Side-chain substitutions in a nanobody against a Bacteroidales pyrophosphokinase

A phenylalanine on one of the target's helices was the landmark of this site, an aromatic ring among leucines, serines and charged residues. The target was 2-amino-4-hydroxy-6-hydroxymethyldihydropteridine pyrophosphokinase from Bacteroidales, and the binder was a nanobody (VHH). All structures and outcomes here were computed from predicted interfaces, and none was measured.

Target sequence: MSGRNKFTDMPQPNILIIGMGSNHNAAANLEMARQELKKRYPQTVFSNVRDTEPVGFKRNTALFTNQLALLKTEDDIPAVRSFLKSLEQLAQRTAADKANEIVRLDLDILQANETIIKKEELQRSYYQDALSELPRF

Starting nanobody: QVQLVESGGGLVQPGGSLRLSCVDSRSPVSDSLGNWYRQAPGKERELVAALTFSEFLVYADSVKGRFTISRDNAKNTVYLQMRDLKPEDTAVYYCNLYSIRSTKAAPWGQGTQVTVSS

Predicted complex (target, then binder):
């Protein structure tokens, strides 16, 4: 007889890897994002930041500052995505930013639990290095 | 079930003022990131003002100096004070609250219409 587990079906927390990036006002934008993520998700852990060359940009050579966040939460994925979107809006994105290849704040779910959502991005060397700094499950 | 309610909209002449209110009976606004958005017909919803968990104030460039977001913890209300209103401020205004304690995405309210017309 399987013991105690068949009598409790507790919700499992979602474990998310969030890619954080900026090539404009990056120190301030990433600090705001870290503060708000930590307030909303107190168990969040961050990697060190890394400056890198842009990937796929043709009009802007400014360095990116990249960082990973590890989130644990009972929020469903849509709730997390909605909150990340609200934080990106706080960085005051403008309509001209895309044409000028300005990324004030980019917050992406790269992995949710065992599911890799953004494989090409997650495989970049700076994210792989940042992953080695995060706790294991 | 969701009790987020925007109010305070109306018809006003250019140069006028309105104060919008946002209440959510489920959680204290002191524990919330408060956002005001607006959407004009045929346009995307845009951020107007935000008061963050860390108490930063953010305003869209188009409303800086004219709009003020604030929180009244005793009344559990987030306000948007709008002054020197212009025809381009005409839109439906939506409040969105992200509670520190919520396990679900904050649903949108019905919004409140602001119409600036002579």
């Amino acid at each position: 007889m399987s013991g105690r587990n068949k009598f409790t079906d507790m919700p499992q927390p979602n474990i998310l890897i969030i890619g954080m990036g900026s090539n404009h006002n990056a120190a301030a934008n990433l600090e705001m994002a870290r503060q708000e993520l930590k307030k909303r998700y107190p168990q969040t852990v961050f990697s060190n930041v890394r400056d890198t060359e842009p990937v796929g940009f043709k009009r802007n050579t400014a360095l990116f500052t990249n960082q990973l966040a590890l989130l644990k939460t009972e929020d469903d994925i849509p709730a997390v995505r909605s909150f990340l979107k609200s934080l990106e809006q706080l960085a005051q994105r403008t309509a001209a930013d895309k044409a000028n290849e300005i990324v004030r704040l980019d917050l992406d779910i790269l992995q949710a639990n065992e599911t890799i959502i953004k494989k090409e991005e997650l495989q970049r060397s700076y994210y792989q290095d940042a992953l080695s700094e995060l706790p294991r499950f | 079930q969701v009790q987020l309610v925007e109010s305070g909209g109306g018809l006003v002449q250019p140069g006028g003022s309105l104060r919008l209110s946002c209440v959510d009976s489920r959680s204290p606004v002191s524990d919330s990131l408060g956002n005001w958005y607006r959407q004009a017909p045929g346009k995307e919803r845009e951020l107007v003002a935000a008061l963050t968990f860390s108490e930063f104030l953010v305003y869209a460039d188009s409303v800086k100096g004219r709009f003020t977001i604030s929180r009244d913890n005793a009344k559990n209300t987030v306000y948007l004070q709008m002054r020197d209103l212009k025809p381009e401020d005409t839109a439906v205004y939506y409040c969105n609250l992200y509670s520190i304690r919520s396990t679900k995405a904050a649903p949108w309210g019905q919004g409140t219409q602001v119409t600036v017309s002579s």

Numbering runs sequentially along each chain and follows no antibody scheme. In the starting model, the nanobody's Leu33 (CDR1), Phe53 (CDR2) and Tyr98 (CDR3) gathered around that ring, target Phe83. CDR2 also hydrogen-bonded to target Glu36, and the CDR3 backbone to target Arg40. A script chose the substitutions and applied each trial to the best design so far, the incumbent.

1. Phe56Leu and Thr103Ser came together. Phe56, in CDR2, had only brushed target Met32 and Glu36, while Thr103, in CDR3, had grazed target Arg40 and the acidic loop of Glu74, Asp75 and Asp76. In silico, the pair lowered affinity and was dropped. The variant could not be placed reliably on the target, and such faint original contacts did not explain the loss.

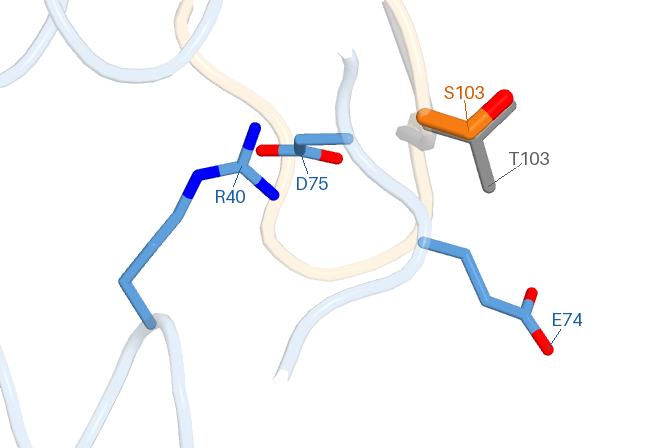
Thr103Ser near target Arg40, Glu74 and Asp75, with the old side chain in gray, the new one in orange and target residues in blue. Each close-up shows one of several predicted models, with close polar atoms joined by dashes; the text counts only contacts that most of the models share.

2. Phe53Asp replaced a ring that lay against target Glu36, Lys39, Arg40 and Phe83, at a position whose backbone hydrogen-bonded to Glu36. Grafting it onto the incumbent loosened the predicted grip, so it was discarded. No dependable binding geometry emerged. Aspartate probably offered too little nonpolar surface for Phe83, and it would also have put a negative charge beside Glu36.

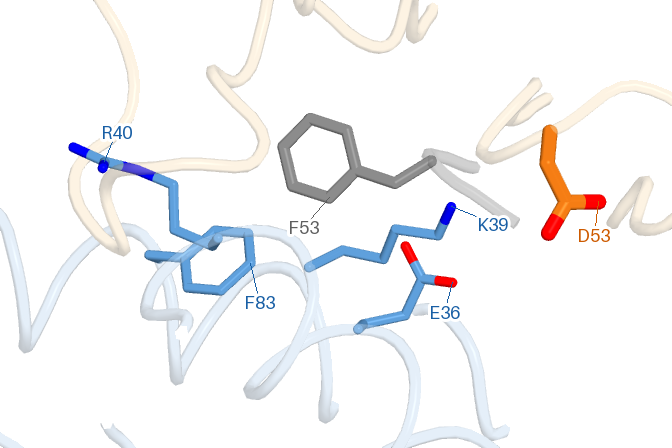
Phe53Asp laid onto the earlier design's pose, with target Glu36, Lys39, Arg40 and Phe83.

3. Phe53His and Phe56Met changed that same ring beside target Phe83, plus the one skimming target Met32 and Glu36. I'd call the pair a predicted loser for binding, and the starting design stayed. The model left the nanobody's position uncertain. Histidine may have been too polar a neighbour for Phe83, though its effect could not be separated from the methionine's.

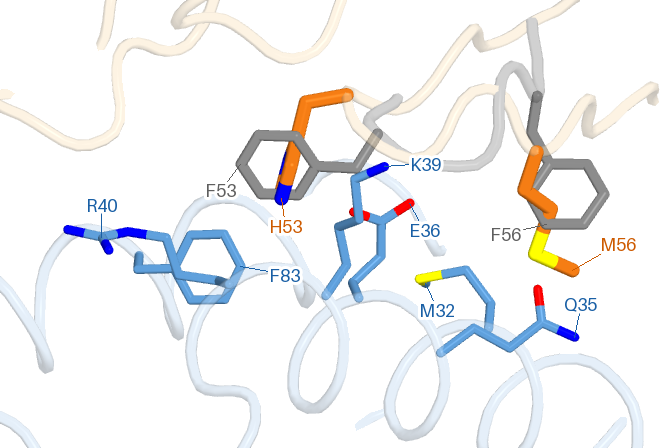
Phe53His and Phe56Met with target Met32, Gln35, Glu36, Lys39, Arg40 and Phe83.

4. Phe53Leu was paired with Ala105Glu. Phe53 had touched target Glu36, Lys39, Arg40 and Phe83, and Ala105, in CDR3, had rested on target Ala79. What the pair did, basically, was boost predicted binding, and it became the incumbent. Leu53 kept the backbone bond to Glu36 and the packing against Lys39, Arg40 and Phe83, so those contacts needed no aromatic ring. Glu105 lay against target Ser82. Elsewhere in CDR3, Ile100 gained contact with target Arg40, Thr103 formed a backbone-to-backbone hydrogen bond with target Asp76, and Lys104 made a salt bridge to that aspartate, while Tyr98 lost its bond to the Ser82 backbone. A better-seated CDR3 was a plausible cause, but neither substitution could be credited alone.

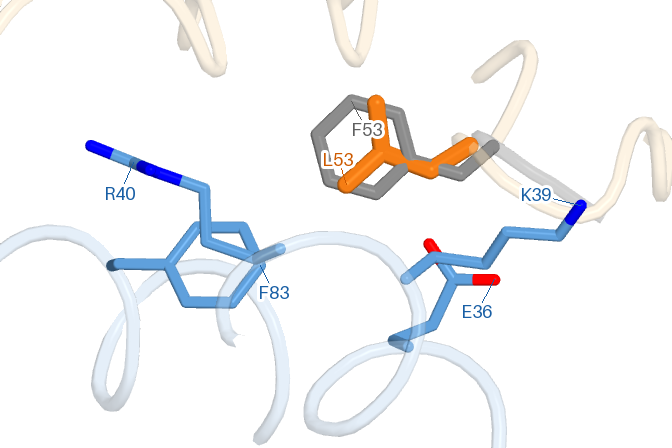
Phe53Leu with target Glu36, Lys39, Arg40 and Phe83.

5. Thr52Ile and Thr103Arg altered both CDR2 and CDR3. Thr52 had touched and hydrogen-bonded to target Glu36, and Thr103 now lay along target Glu74 and Asp75, its backbone bonded to Asp76. The computed binding outlook was strongly negative, and neither was kept. There was no trustworthy complex to inspect. Isoleucine lacks the hydroxyl that bonded to Glu36, a likely cost, and arginine's bulk may have disturbed the loop contact despite its complementary charge.

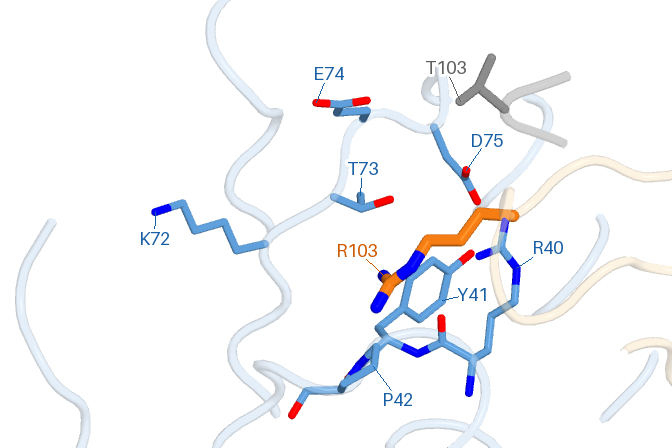
Thr103Arg laid onto the earlier design's pose, with target residues including Arg40, Tyr41, Glu74 and Asp75.

6. Ser54Thr came with Tyr98Glu. Ser54, in CDR2, had bonded to target Glu36 through both backbone and side chain. Tyr98 had covered target Ser82, Phe83 and Ser86, with a hydrogen bond to Ser82. Edited this way, the nanobody was expected to bind far less strongly, so the incumbent stood. The prediction settled on no clear arrangement. A carboxylate against Phe83 seemed the likelier problem, although threonine's extra methyl could also have crowded Glu36.

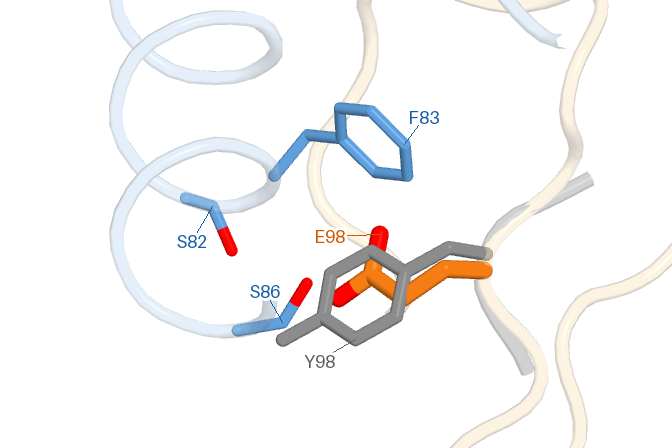
Tyr98Glu laid onto the earlier design's pose, with target Ser82, Phe83 and Ser86.

7. Thr52Arg, on its own, replaced the threonine that hydrogen-bonded to target Glu36. In silico, it lowered affinity sharply and was rejected, with no reliable placement on the target. Arginine beside a glutamate sounds attractive, but the short threonine already reached Glu36. A much longer side chain probably overshot that partner and disrupted the neighbouring CDR2 hydrogen bonds.

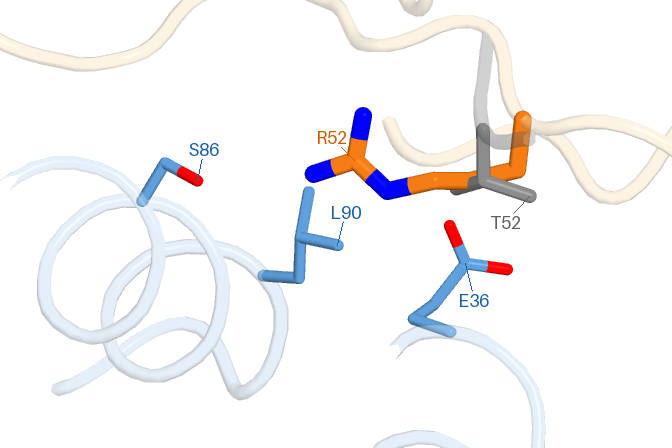
Thr52Arg laid onto the earlier design's pose, with target Glu36, Ser86 and Leu90.

8. Phe56Arg and Tyr98Leu exchanged two aromatic residues. In the incumbent, Phe56 leaned on target Gln35, while Tyr98 bonded to target Ser82 and also touched Phe83 and Ser86. Grafting them on improved the modelled grip, and both were carried forward. Arg56 lay against target Met32 and hydrogen-bonded to Gln35, Leu98 kept only the Phe83 contact, and the nanobody's Thr52 picked up target Leu90. Arginine's hydrocarbon stem and polar tip plausibly suited that mixed patch, while leucine preserved nonpolar cover for Phe83. Their separate contributions remained unknown.

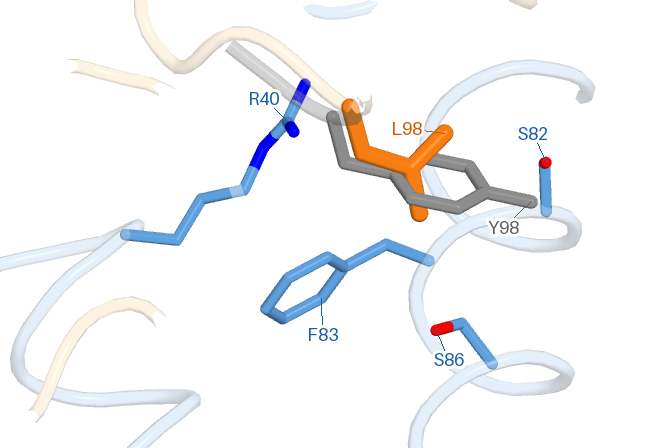
Tyr98Leu with target Arg40, Ser82, Phe83 and Ser86.

9. Arg56Tyr and Thr103Asn changed the residue touching target Met32 and Gln35 and the one lying along target Glu74, Asp75 and Asp76. I'd call this combination a loser for predicted binding, and it was set aside. Tyr56 still bonded to Gln35 but lost Met32, and Asn103 held Asp75 and the Asp76 backbone bond but lost Glu74. The nanobody's Glu105 also came off target Ser82. Since the hydrogen bonds survived, thinner packing was the likely explanation.

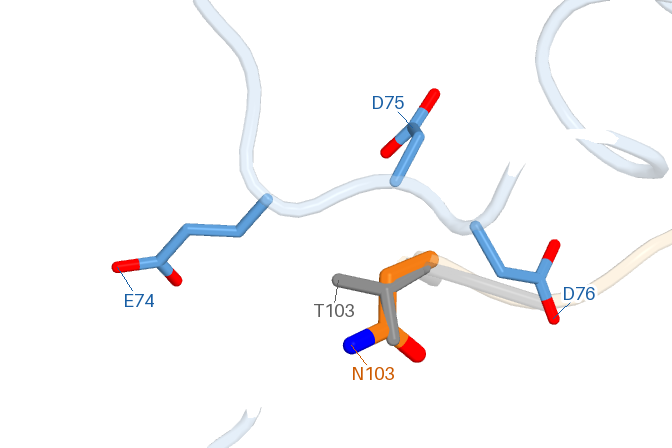
Thr103Asn with target Glu74, Asp75 and Asp76.

10. Gly34Leu added a side chain at a CDR1 position that had no consistent contact with the target. Basically, it boosted computed binding, and it joined the incumbent. Leu34 made no consistent contact either. Framework Leu47 regained its starting contact with target Gln89, while the nanobody's Glu105 lost target Ser82. These shifts did not readily explain the gain. Leucine may have filled space within the nanobody or stiffened its backbone.

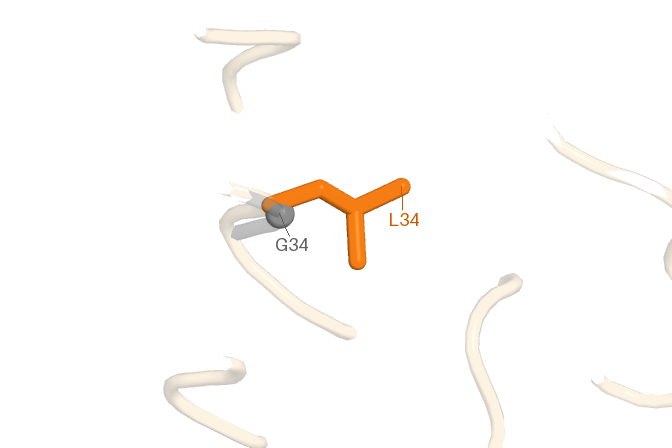
Gly34Leu, with no target residue close enough to be drawn.

11. Glu105Asp shortened a CDR3 side chain that now rested on target Pro78. The binding outlook came out as likely negative, so glutamate stayed. Asp105 touched target Pro78 and Ala79 and hydrogen-bonded to Ser82, but the salt bridge from the nanobody's Lys104 to target Asp76 disappeared. The shorter acid may have drawn CDR3 toward the helix at the expense of that pairing.

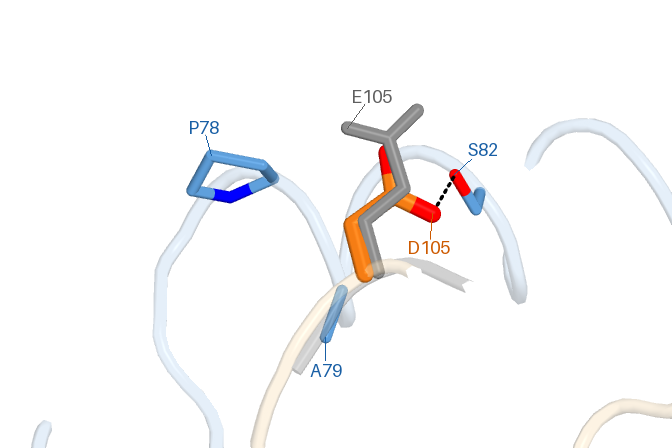
Glu105Asp with target Pro78, Ala79 and Ser82.

12. Ile100Tyr and Glu105Tyr put two rings into CDR3. Ile100 had pressed against target Arg40 and bonded to it through the backbone, and Glu105 had touched target Pro78. With these substitutions, the nanobody was predicted to bind much less strongly, and both were dropped. No convincing complex formed in the model. The added bulk perhaps kept CDR3 from seating, though either tyrosine could have been responsible.

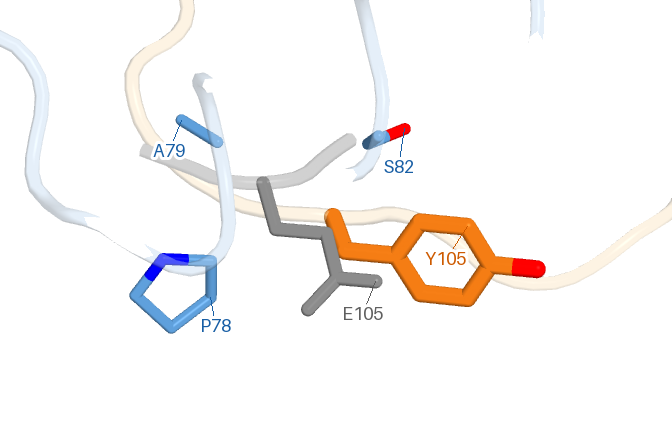
Glu105Tyr with target Pro78, Ala79 and Ser82.

13. Thr103Pro changed the residue lying against target Glu74 and Asp75 and sharing a backbone hydrogen bond with Asp76. In silico, it lowered affinity, and threonine was retained. The backbone bond survived, presumably through proline's carbonyl, but the packing against Glu74 and Asp75 was gone. That suggested the threonine's fit along the loop mattered in addition to the backbone pairing.

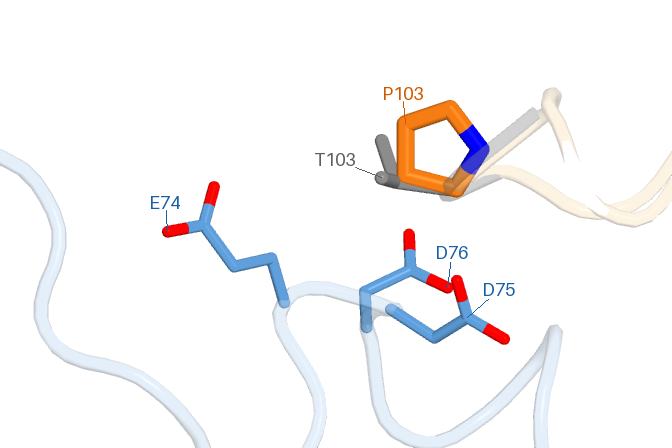
Thr103Pro with target Glu74, Asp75 and Asp76.

14. Ser102Glu placed a charge at a CDR3 position whose backbone hydrogen-bonded to target Arg40. Grafting it onto the incumbent left the predicted grip about the same, and serine stayed. Glu102 made the same backbone bond and added no salt bridge. The side chain probably faced solvent, where its charge made little difference.

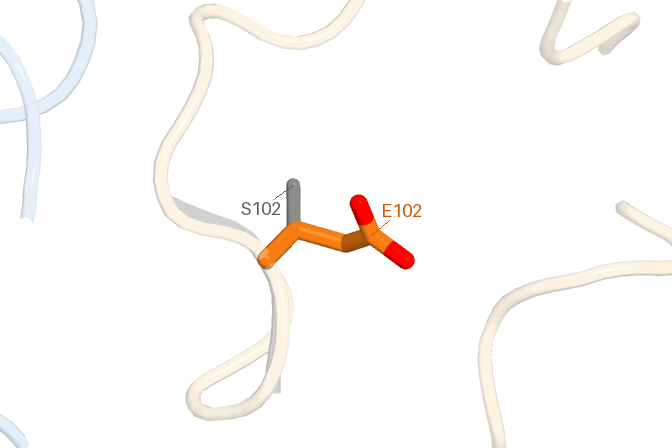
Ser102Glu, with no target residue near enough to be shown.

15. Leu98Gly and Ile100Leu altered the CDR3 residues touching target Phe83 and Arg40, respectively. I'd call the pair a heavy loser for modelled binding, and it was not kept. The variant's position on the target was unresolved. Glycine removed a side chain covering Phe83 and added flexibility, which seemed the larger cost, but moving the branch point at position 100 could have contributed.

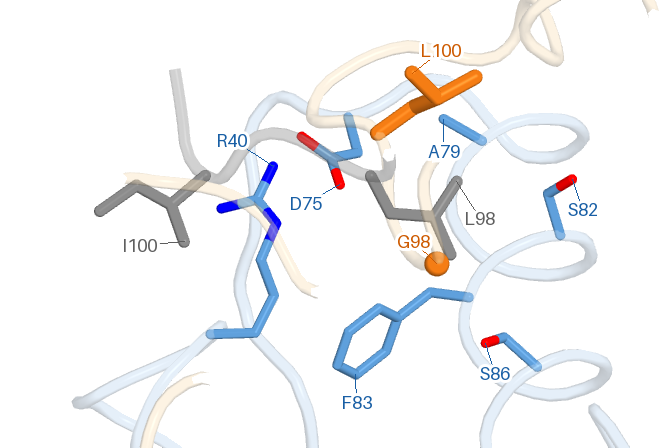
Leu98Gly and Ile100Leu laid onto the earlier design's pose, with target Arg40, Asp75, Ala79, Ser82, Phe83 and Ser86.

16. Glu105Asn swapped the acid resting on target Pro78 for a shorter, neutral amide. What it did was reduce predicted binding, leaving the incumbent in place. Asn105 hydrogen-bonded to target Ser82 and no longer touched Pro78. Aspartate had also bonded to Ser82 and fared worse while keeping the charge, so glutamate's length probably mattered here.

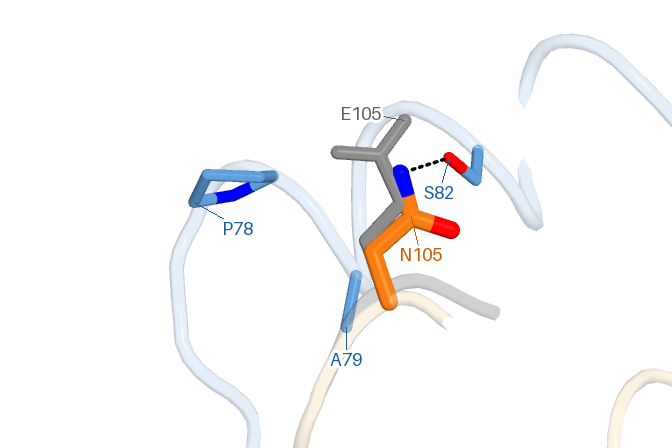
Glu105Asn with target Pro78, Ala79 and Ser82.

17. Thr52Lys came with Ser102Gly. Thr52 had bonded to target Glu36 and touched Leu90, and the Ser102 backbone had bonded to target Arg40. The predicted binding outlook was very poor, and the pair was discarded. The model gave no credible docking. Lysine probably fitted badly for the same reason as arginine at this position, while glycine may also have loosened CDR3.

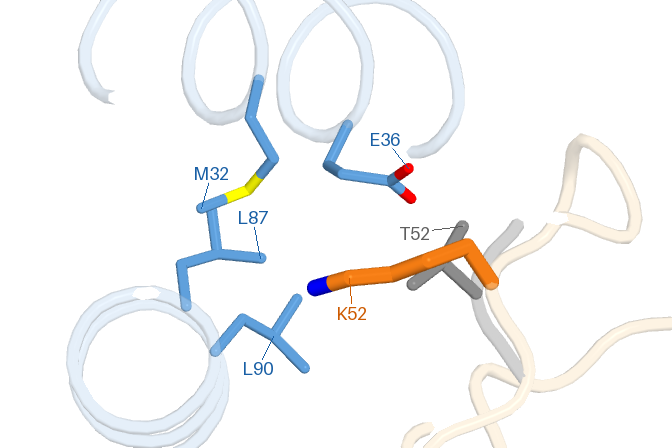
Thr52Lys laid onto the earlier design's pose, with target Met32, Glu36, Leu87 and Leu90.

18. Ser99Tyr enlarged a CDR3 residue that, in the incumbent, made only glancing contact with target Arg40. So edited, the nanobody was expected to bind less strongly, and serine was kept. Tyr99 was no more engaged with Arg40, so the contacts did not account for the loss.

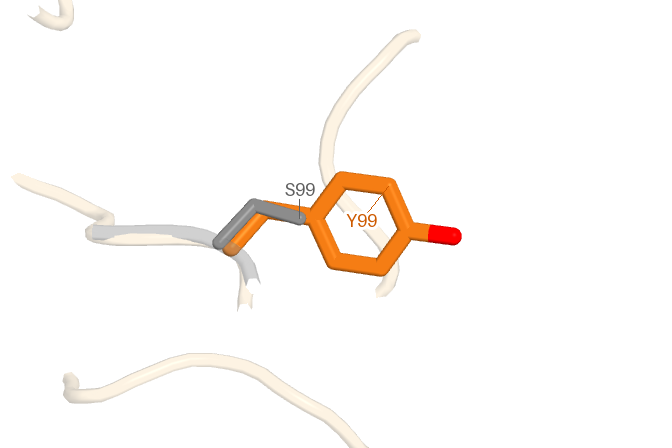
Ser99Tyr, with no target residue within drawing range.

The best design was the incumbent from trial 10, carrying Gly34Leu, Phe53Leu, Phe56Arg, Tyr98Leu and Ala105Glu. Its predicted binding was far better than the starting nanobody's, and its interface was modelled with confidence.

Final nanobody: QVQLVESGGGLVQPGGSLRLSCVDSRSPVSDSLLNWYRQAPGKERELVAALTLSERLVYADSVKGRFTISRDNAKNTVYLQMRDLKPEDTAVYYCNLLSIRSTKEAPWGQGTQVTVSS

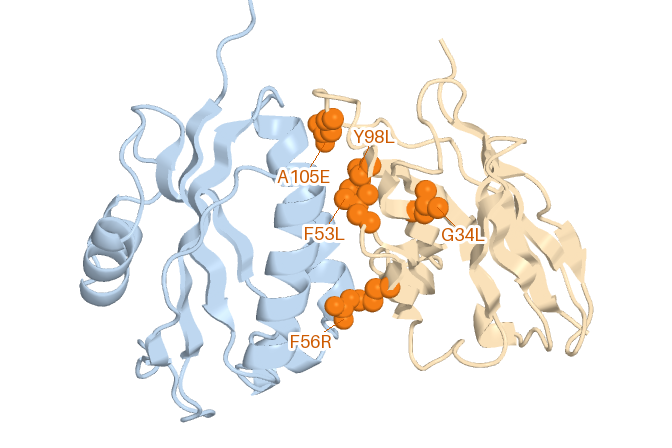
The whole final complex, with the target in pale blue, the nanobody in pale orange and the side chains that differ from the start as orange spheres.

For this target, the predictions favored small hydroxyl side chains at nanobody positions 52 and 54, hydrogen-bonding to target Glu36, and nonpolar cover for target Phe83 from leucines at 33, 53 and 98. Arginine at 56 suited target Met32 and Gln35. In CDR3, they favored backbone bonds from Ile100 and position 102 to target Arg40, Thr103 along the acidic loop, Lys104 paired with target Asp76, and glutamate at 105 against target Pro78. Leucine at 34 was preferred to glycine despite making no steady contact. The nanobody's Asn35, Leu47, Val58 and Tyr59 completed the interface along target Ser86, Gln89, Leu90 and Gln92, but were never varied.

The clearest things to avoid, each predicted to weaken binding on its own, were arginine at 52, aspartate at 53, tyrosine at 99, proline at 103, and aspartate or asparagine at 105. Paired substitutions also cast doubt on isoleucine or lysine at 52, glutamate or glycine at 98, and replacements for Ile100. Overall, the models favored side chains of the right reach over those that merely offered an opposite charge or an extra hydrogen bond.